# Shaping an antibody interface on a NifU domain

The target is a bacterial NifU N-terminal domain-containing protein, from a family involved in iron-sulfur cluster assembly.

Target sequence: MQKNEYAENTDSLQKPKNMYRMNDPDGSAYIKGLCGDSMEMYLVIQDDFVKETSFFTDGCTVSIACGATVTMLAKGKRVMDVLRLSPADVLAVLPDLPEGNVHCAILAIMTLHKALADYLLSRQA

The binder is an antibody Fv, starting from: VH: EVQLVESGGGLVQPGGSLRLSCSASGFTFSIFAMHWVRQVPGKGLVWISFTNSNDDEKAYADSVRGRFIISRDNAKNTLYLEMNNLRGEDTAVYYCARLGFFSADWGQGTLVTVSS VL: DIQLTQSPDSLAVSLGERATINCKSSQSLLDDDLGVNLLNWYQQRPGQPPRLLIHWGSNRASGVPDRFSGSGFGTDFTLTITSLQAEDVAIYYCQQSLSNPYTFGQGTKLEIK

The predicted pose of the binder on its target:
């Protein structure tokens, strides 16, 4: 199946594989940071584990790296372990993150946690 | 300001040994992997070795494996390269480098000459 | 080991013109976890250590003029220098950081015609 193959392949060739807006996630979130950058997170959760993740950002390359890192760290973890992820975990993967861009790691973690909260609240009848 | 300063280069005979040091300042040394890269005068850059932040995962180019030992002392902010059984082809400028995702920092280099 | 082959080995370009340097990798430099190409470009002026110009295939490092740009994906990468300046005389290297041992291209010497 190759619908919009040329345009989609061109875009995906320049972006992380999981940088896309997911249809029908179990939890999702959007946050617009103070500097105008936005971050979106999407989670598929099965049996109390994060099975799939995706993100989208209109920010710079550092924002993309942070979103990719946060979703990589969350994938395969139990929901409660994802709640323990922090900006420090992102900095451990990206230790040369410029000081002026630490807010990108914070935004990514906040968006992840908000997406998880969305999931938890949606489980209530 | 990030600074990397190599020392310990010099003239040595084939089969001899040298220990290079790289003093780091201006960043939290203990959380970064560090690298050695060499350059034969007039030639290109050749990666030699790296060690991770905890000094427990290391890699070497085939040309130096078994002869060179990379190590670090995080308390002293210092990276080391112990070079044994030196050969003429080891003659080069040796650079200490921090090769990150968003930035790279290099020292000025120290010259090692292996000649009889 | 991942081999990087640059072309051309040297080139001479008039001031104000465009220079194009290619780098070909023996295998894909795409990091599956991060979704980015781990291909860097360095400038080395005579008597100086290397200076990072481009990381992740296309992202300019801090302080690098807009006339430097990188492009490419997977195995084929290009460094483009527009409006060539006298200070751009240097040797340019591509370098991969996907897997150990990290490797460099053989270098491309850029001169003013």
């Amino acid at each position: 199946m190759q619908k919009n193959e040329y345009a989609e392949n061109t875009d995906s060739l320049q972006k992380p594989k999981n940088m896309y807006r997911m249809n029908d996630p179990d939890g999702s979130a959007y946050i617009k940071g103070l500097c105008g950058d936005s971050m979106e997170m999407y989670l598929v959760i099965q049996d109390d584990f994060v099975k799939e993740t995706s993100f989208f950002t209109d920010g710079c390359t550092v924002s993309i790296a942070c979103g990719a890192t946060v979703t990589m760290l969350a994938k395969g973890k139990r929901v409660m372990d994802v709640l323990r992820l922090s900006p420090a975990d992102v900095l451990a993967v990206l230790p040369d993150l410029p000081e002026g861009n630490v807010h990108c790691a914070i935004l990514a973690i906040m968006t992840l946690h908000k997406a998880l909260a969305d999931y938890l609240l949606s489980r209530q009848a | 300001e990030v600074q990397l300063v190599e020392s310990g280069g010099g003239l040595v005979q084939p089969g001899g040994s040298l220990r290079l040091s790289c003093s780091a300042s201006g960043f939290t040394f203990s959380i970064f992997a560090m690298h050695w890269v060499r350059q034969v005068p007039g030639k290109g850059l050749v990666w030699i070795s790296f060690t991770n932040s905890n000094d427990d995962e290391k890699a070497y180019a085939d040309s130096v494996r078994g002869r060179f030992i990379i190590s670090r002392d995080n308390a002293k902010n210092t990276l080391y390269l112990e070079m044994n059984n030196l050969r003429g082809e080891d003659t080069a400028v040796y650079y200490c480098a921090r090769l990150g995702f968003f930035s790279a920092d290099w020292g000025q280099g120290t010259l090692v000459t292996v000649s009889s | 080991d991942i081999q990087l082959t640059q072309s051309p080995d040297s080139l001479a370009v008039s001031l104000g013109e465009r220079a194009t340097i290619n780098c070909k990798s023996s295998q894909s430099l795409l990091d599956d976890d991060l979704g980015v190409n781990l291909l860097n470009w360095y400038q080395q002026r005579p008597g100086q250590p290397p200076r990072l110009l481009i990381h992740w295939g296309s992202n300019r490092a801090s302080g690098v003029p807009d006339r430097f740009s990188g492009s490419g994906f997977g195995t084929d990468f290009t460094l483009t220098i527009t409006s060539l300046q006298a200070e751009d005389v240097a040797i340019y290297y591509c370098q991969q950081s996907l897997s150990n041992p990290y490797t460099f291209g053989q270098g491309t010497k850029l001169e003013i015609k």

The site combines a helical surface around T61, V62, A65 and A68 with the loops Q14–K17 and L94–P98. Antibody residues are marked HC (heavy chain) or LC (light chain), and unmarked residues belong to the target. Numbering is sequential along each chain.

All structures and outcomes here are computed predictions, not measurements. Each candidate is built from and compared with the reference, the best design so far.

## 1. HC F32V + LC D33Q + LC W56Q

This candidate scores far below the reference. Originally, HC F32 in CDR-H1 rests against P95 and D96, LC D33 in CDR-L1 against M72, and LC W56 in CDR-L2 against T61 and A65. The candidate has no reliable pose. Losing broad aromatic surfaces may matter, but the changes cannot be separated.

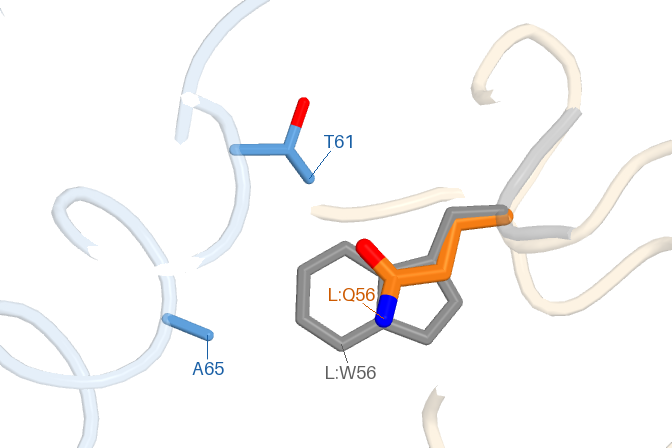
LC W56Q overlaid on the reference pose near T61 and A65, with the old side chain gray, the new one orange and target residues blue. Throughout, dashed lines are the polar contacts of just the one model drawn; the description keeps to bonds found in a majority of the models.

## 2. LC N59D

LC N59D scores about level with the reference and is not kept. The CDR-L2 asparagine hydrogen-bonds to T61, whereas aspartate finds no consistent partner. As the pose shifts, HC F102 and LC W56 leave A65 while LC D32 settles against K17, perhaps offsetting the losses.

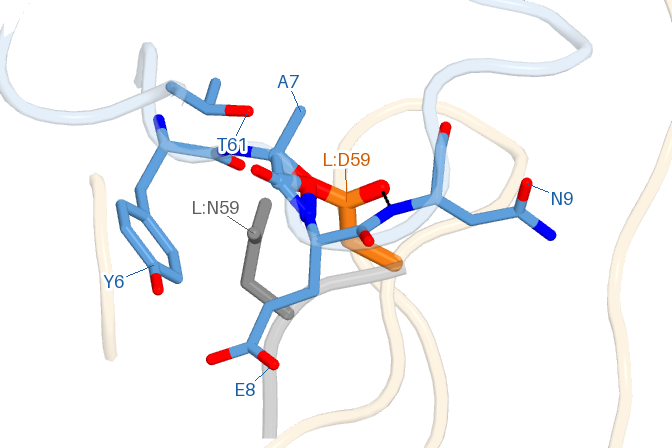
LC N59D with target Y6–N9 and T61.

## 3. LC D33Y

Tyrosine here scores below the reference. The aspartate lies against M72, and its replacement leaves the pose uncertain. A ring might seem a good partner for methionine, but it may be too bulky for this spot.

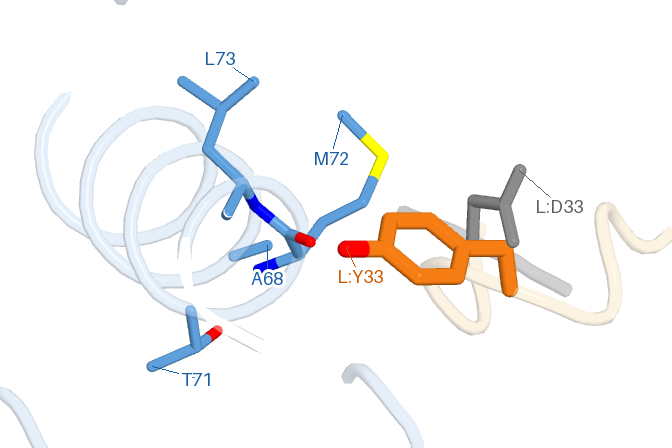
LC D33Y overlaid on the reference pose near A68, T71, M72 and L73.

## 4. HC F101R

With arginine, the design scores far below the reference. HC F101, in CDR-H3, contacts L94 and makes a backbone hydrogen bond to D96. Despite that nearby acid, arginine yields no dependable pose, probably because a flexible, charged side chain poorly replaces a ring against leucine.

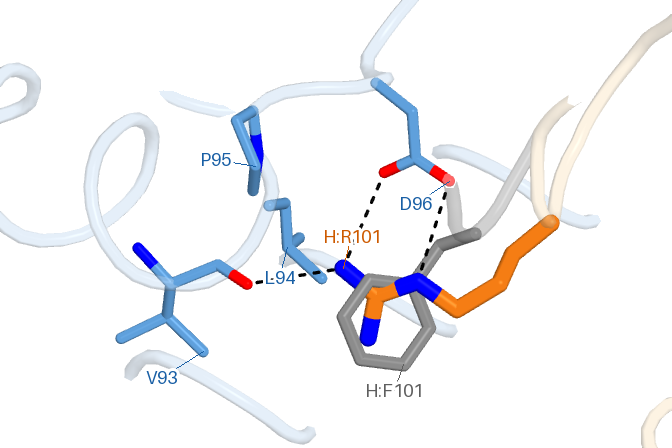
HC F101R with target V93–D96.

## 5. HC S103V

The valine candidate scores below the reference. HC S103, also in CDR-H3, hydrogen-bonds to D96 through both backbone and side chain. Valine removes the hydroxyl and adds branching, which could explain why the pose becomes uncertain.

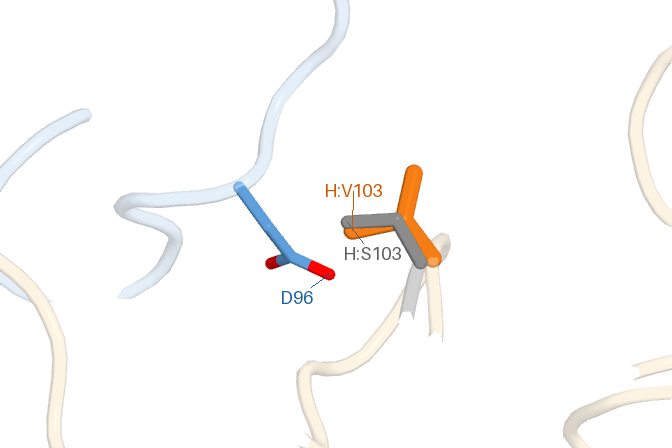
HC S103V with target D96.

## 6. HC S103N

Asparagine also scores below the reference. Its amide can donate hydrogen bonds, yet no trustworthy pose emerges. Polarity alone seems insufficient: the contact with D96 may require serine's short reach.

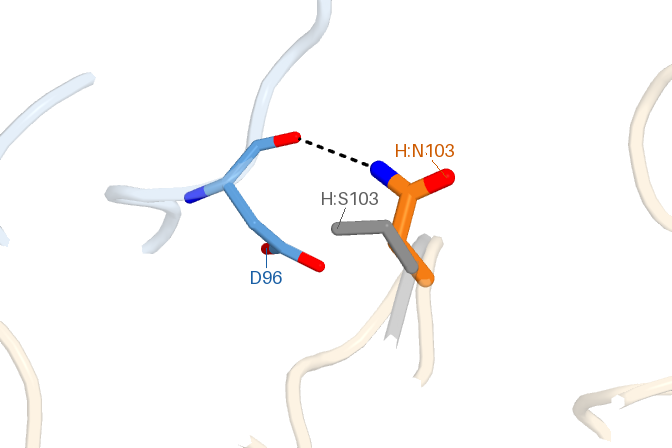
HC S103N with target D96.

## 7. HC F101W + LC D32N + LC V36L

Together these score below the reference. The ring beside L94 grows, while the CDR-L1 changes alter residues that only graze K17 (LC D32) and P16 (LC V36). Crowding or the lost charge could be responsible, but the unresolved pose cannot distinguish them.

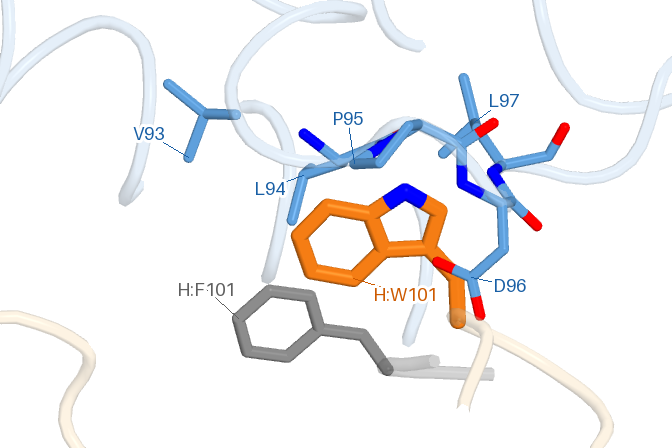
HC F101W overlaid on the reference pose near V93–L97.

## 8. HC I31M + HC F101L + LC D33T

The combination scores below the reference. It alters a slight CDR-H1 contact with P95, the ring against L94 and the aspartate beside M72. Leucine stays hydrophobic but lacks a flat face. With the pose in doubt, no single change can be blamed.

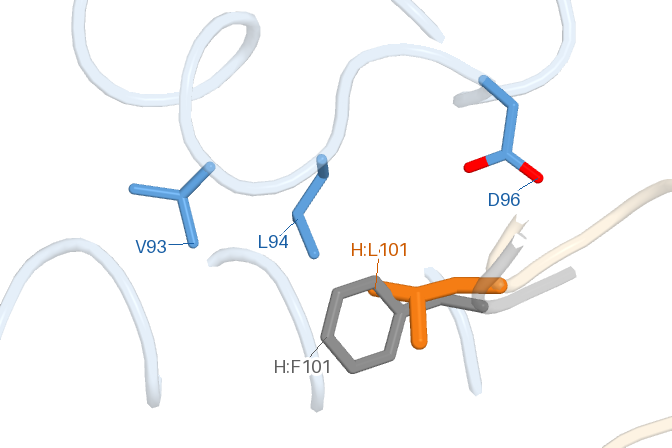
HC F101L with target V93, L94 and D96.

## 9. LC L34E

Glutamate scores far below the reference. LC L34, in CDR-L1, only brushes P16, A68 and T69, yet the replacement has no convincing pose. This largely nonpolar patch probably cannot compensate for stripping water from a carboxylate.

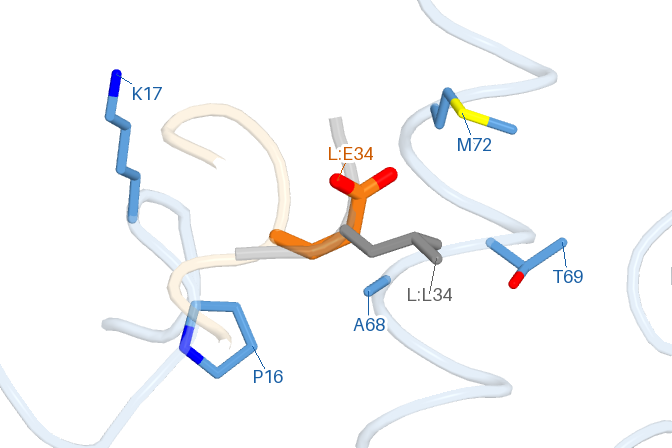
LC L34E overlaid on the reference pose near P16, K17, A68, T69 and M72.

## 10. HC S103L

Leucine scores below the reference, again without a reliable pose. It cannot reproduce the side-chain hydrogen bond to D96. Every replacement tried here is larger than serine and lacks its hydroxyl, so both size and bonding may count.

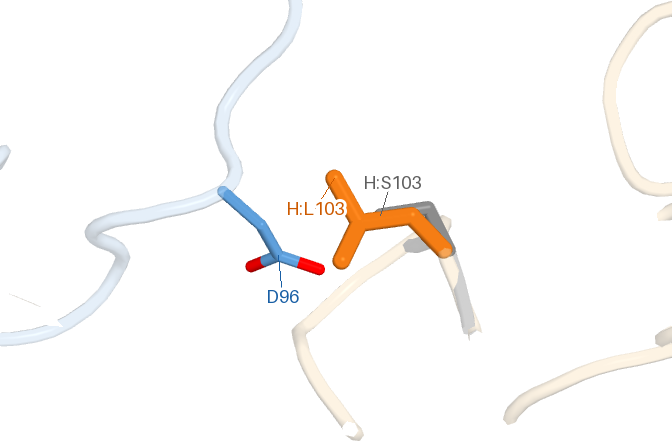
HC S103L overlaid on the reference pose near D96.

## 11. HC G100E + HC F101I + LC N59L

This set scores far below the reference and gives no clear pose. It adds an acid where a CDR-H3 glycine skims D96, removes the ring beside L94, and deletes the amide bonded to T61. Charge repulsion is plausible, though not isolated.

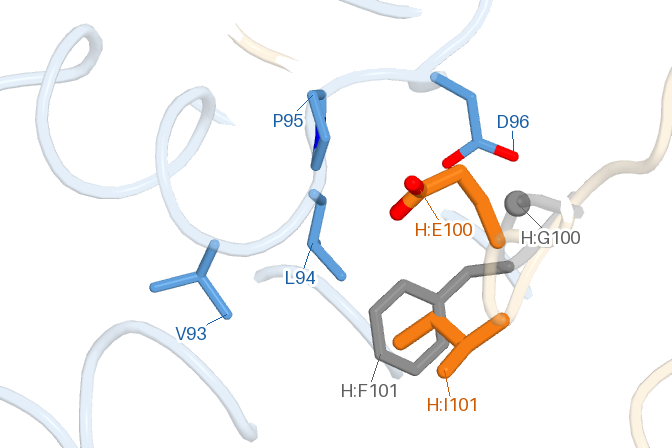
HC G100E + HC F101I overlaid on the reference pose near V93–D96.

## 12. HC G100R + LC W56V + LC N59L

The result scores far below the reference, with its pose undetermined. Arginine could complement D96, but may not fit in glycine's place. The LC changes also remove the ring over T61 and A65 and the hydrogen bond to T61, so the cause remains open.

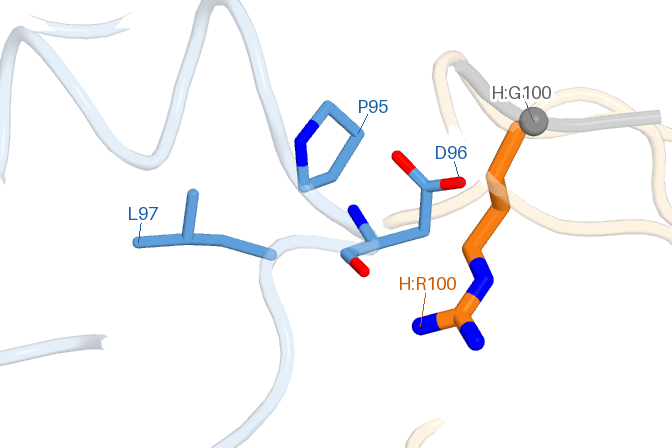
HC G100R overlaid on the reference pose near P95–L97.

## 13. HC I31Q + HC F101Y + LC D33E

These changes score about the same as the reference, which stays. In a shifted pose, HC Q31 still grazes P95, while LC E33 makes only slight contact with M72. HC Y101 preserves the L94 contact and the backbone bond to D96, suggesting that tyrosine can stand in for phenylalanine.

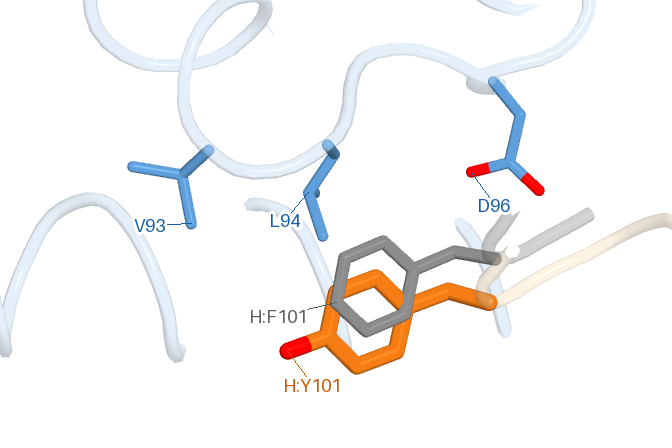
HC F101Y with target V93, L94 and D96.

## 14. LC L34F

Phenylalanine scores far above the reference, and this candidate replaces it. Where leucine made glancing contacts, the ring sits against A65, A68, M72 and L94. The pose shifts, and LC D32 gains a backbone-to-backbone hydrogen bond with K17. The larger hydrophobic side chain appears to fill space left by the small alanines, a reading consistent with glutamate's poor result.

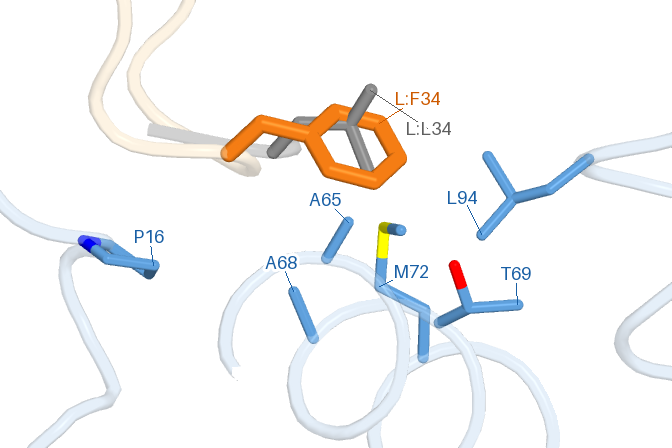
LC L34F with target P16, A65, A68, T69, M72 and L94.

## 15. HC F101Y

Added to the design carrying LC F34, tyrosine scores level with the reference and is not adopted. Contact with L94 and the backbone bond to D96 persist. The shared ring seems to do the work, with no evident benefit from the hydroxyl.

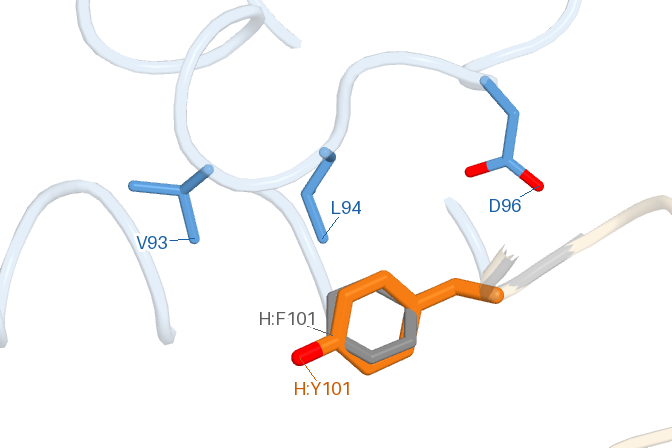
HC F101Y beside target V93, L94 and D96.

## 16. HC F101Y + LC L30F + LC D32S

This candidate scores far below the reference. It adopts a different pose, with HC Y101 leaving L94 and D96 for T10, S12 and A65. LC F30, in CDR-L1, has no lasting contact, like the leucine before it. LC S32 loses the aspartate's contact and backbone bond with K17. Since tyrosine alone is tolerated, suspicion falls on the LC changes.

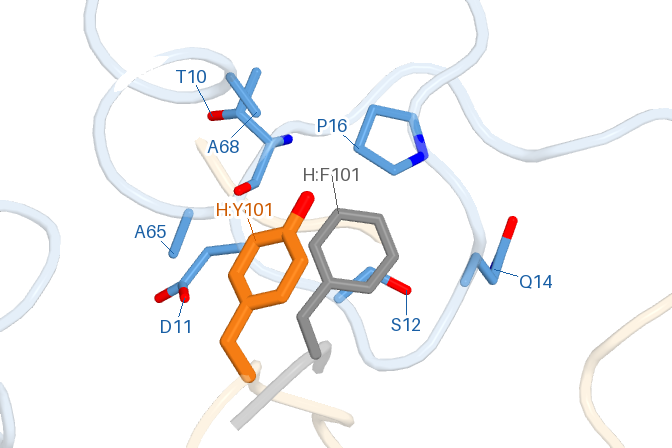
HC F101Y near T10, S12 and A65, with the old binder overlaid on the new pose.

## 17. HC F101Y + LC L30F + LC N59D

This trio scores above the reference and is carried forward. HC Y101 keeps its contacts with L94 and D96, and LC F30 reaches Q14, where leucine had no regular partner. LC D59 hydrogen-bonds to T61, which asparagine only grazed in the reference. LC D32 also gains a salt bridge with K17.

No single change can claim the gain. HC Y101 and LC F30 appear in candidate 16 as well, which suggests, without proving, that losing LC D32 caused the drop there.

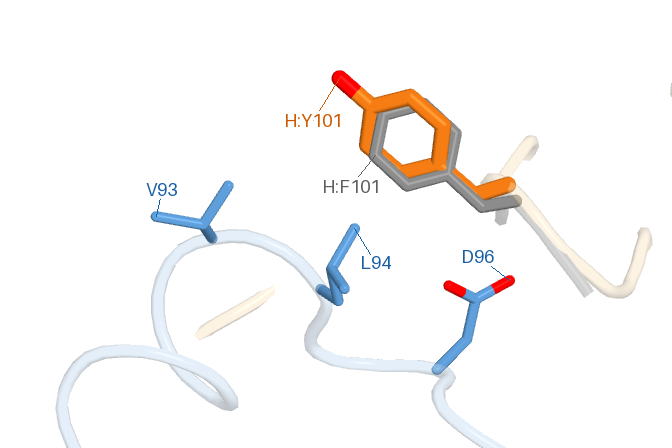
HC F101Y shown against target V93, L94 and D96.

## The resulting design

Candidate 17 is the best overall, carrying HC F101Y + LC L30F + LC L34F + LC N59D. It scores far above the start, and its interface is predicted with confidence.

Final sequence: VH: EVQLVESGGGLVQPGGSLRLSCSASGFTFSIFAMHWVRQVPGKGLVWISFTNSNDDEKAYADSVRGRFIISRDNAKNTLYLEMNNLRGEDTAVYYCARLGYFSADWGQGTLVTVSS VL: DIQLTQSPDSLAVSLGERATINCKSSQSLFDDDFGVNLLNWYQQRPGQPPRLLIHWGSDRASGVPDRFSGSGFGTDFTLTITSLQAEDVAIYYCQQSLSNPYTFGQGTKLEIK

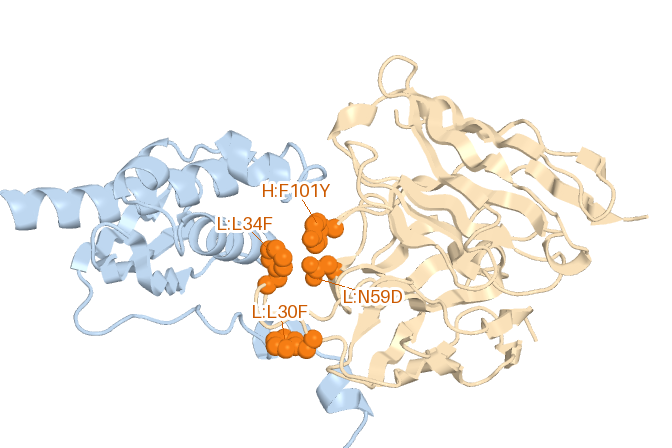
The final complex, with the target pale blue, the binder pale orange and side chains that differ from the start as orange spheres.

## What this target wants

The predictions favor aromatic rings on the nonpolar surface. The clearest case is phenylalanine at LC 34, against A65, A68 and L94. HC 101 accepts phenylalanine or tyrosine beside L94. HC F102, never varied, covers V62 and much of L94–P98. HC F32 at P95 and D96 and LC W56 at T61 and A65 look worth keeping, although they were changed only in combinations. Toward the target's N-terminus, LC F30 meets Q14, and framework LC F73 meets Y6 and Q14.

The favored polar contacts are specific. D96 bonds to the backbone of HC 101–103 and to the small hydroxyl side chain of HC S103. K17 pairs with aspartate at LC 32, and T61 can bond with asparagine or aspartate at LC 59, depending on context.

The predictions argue against glutamate at LC 34, arginine at HC 101, larger residues at HC 103 and tyrosine at LC 33. Less certainly, they discourage replacing HC G100 with a long, charged side chain or giving up the acid at LC 32.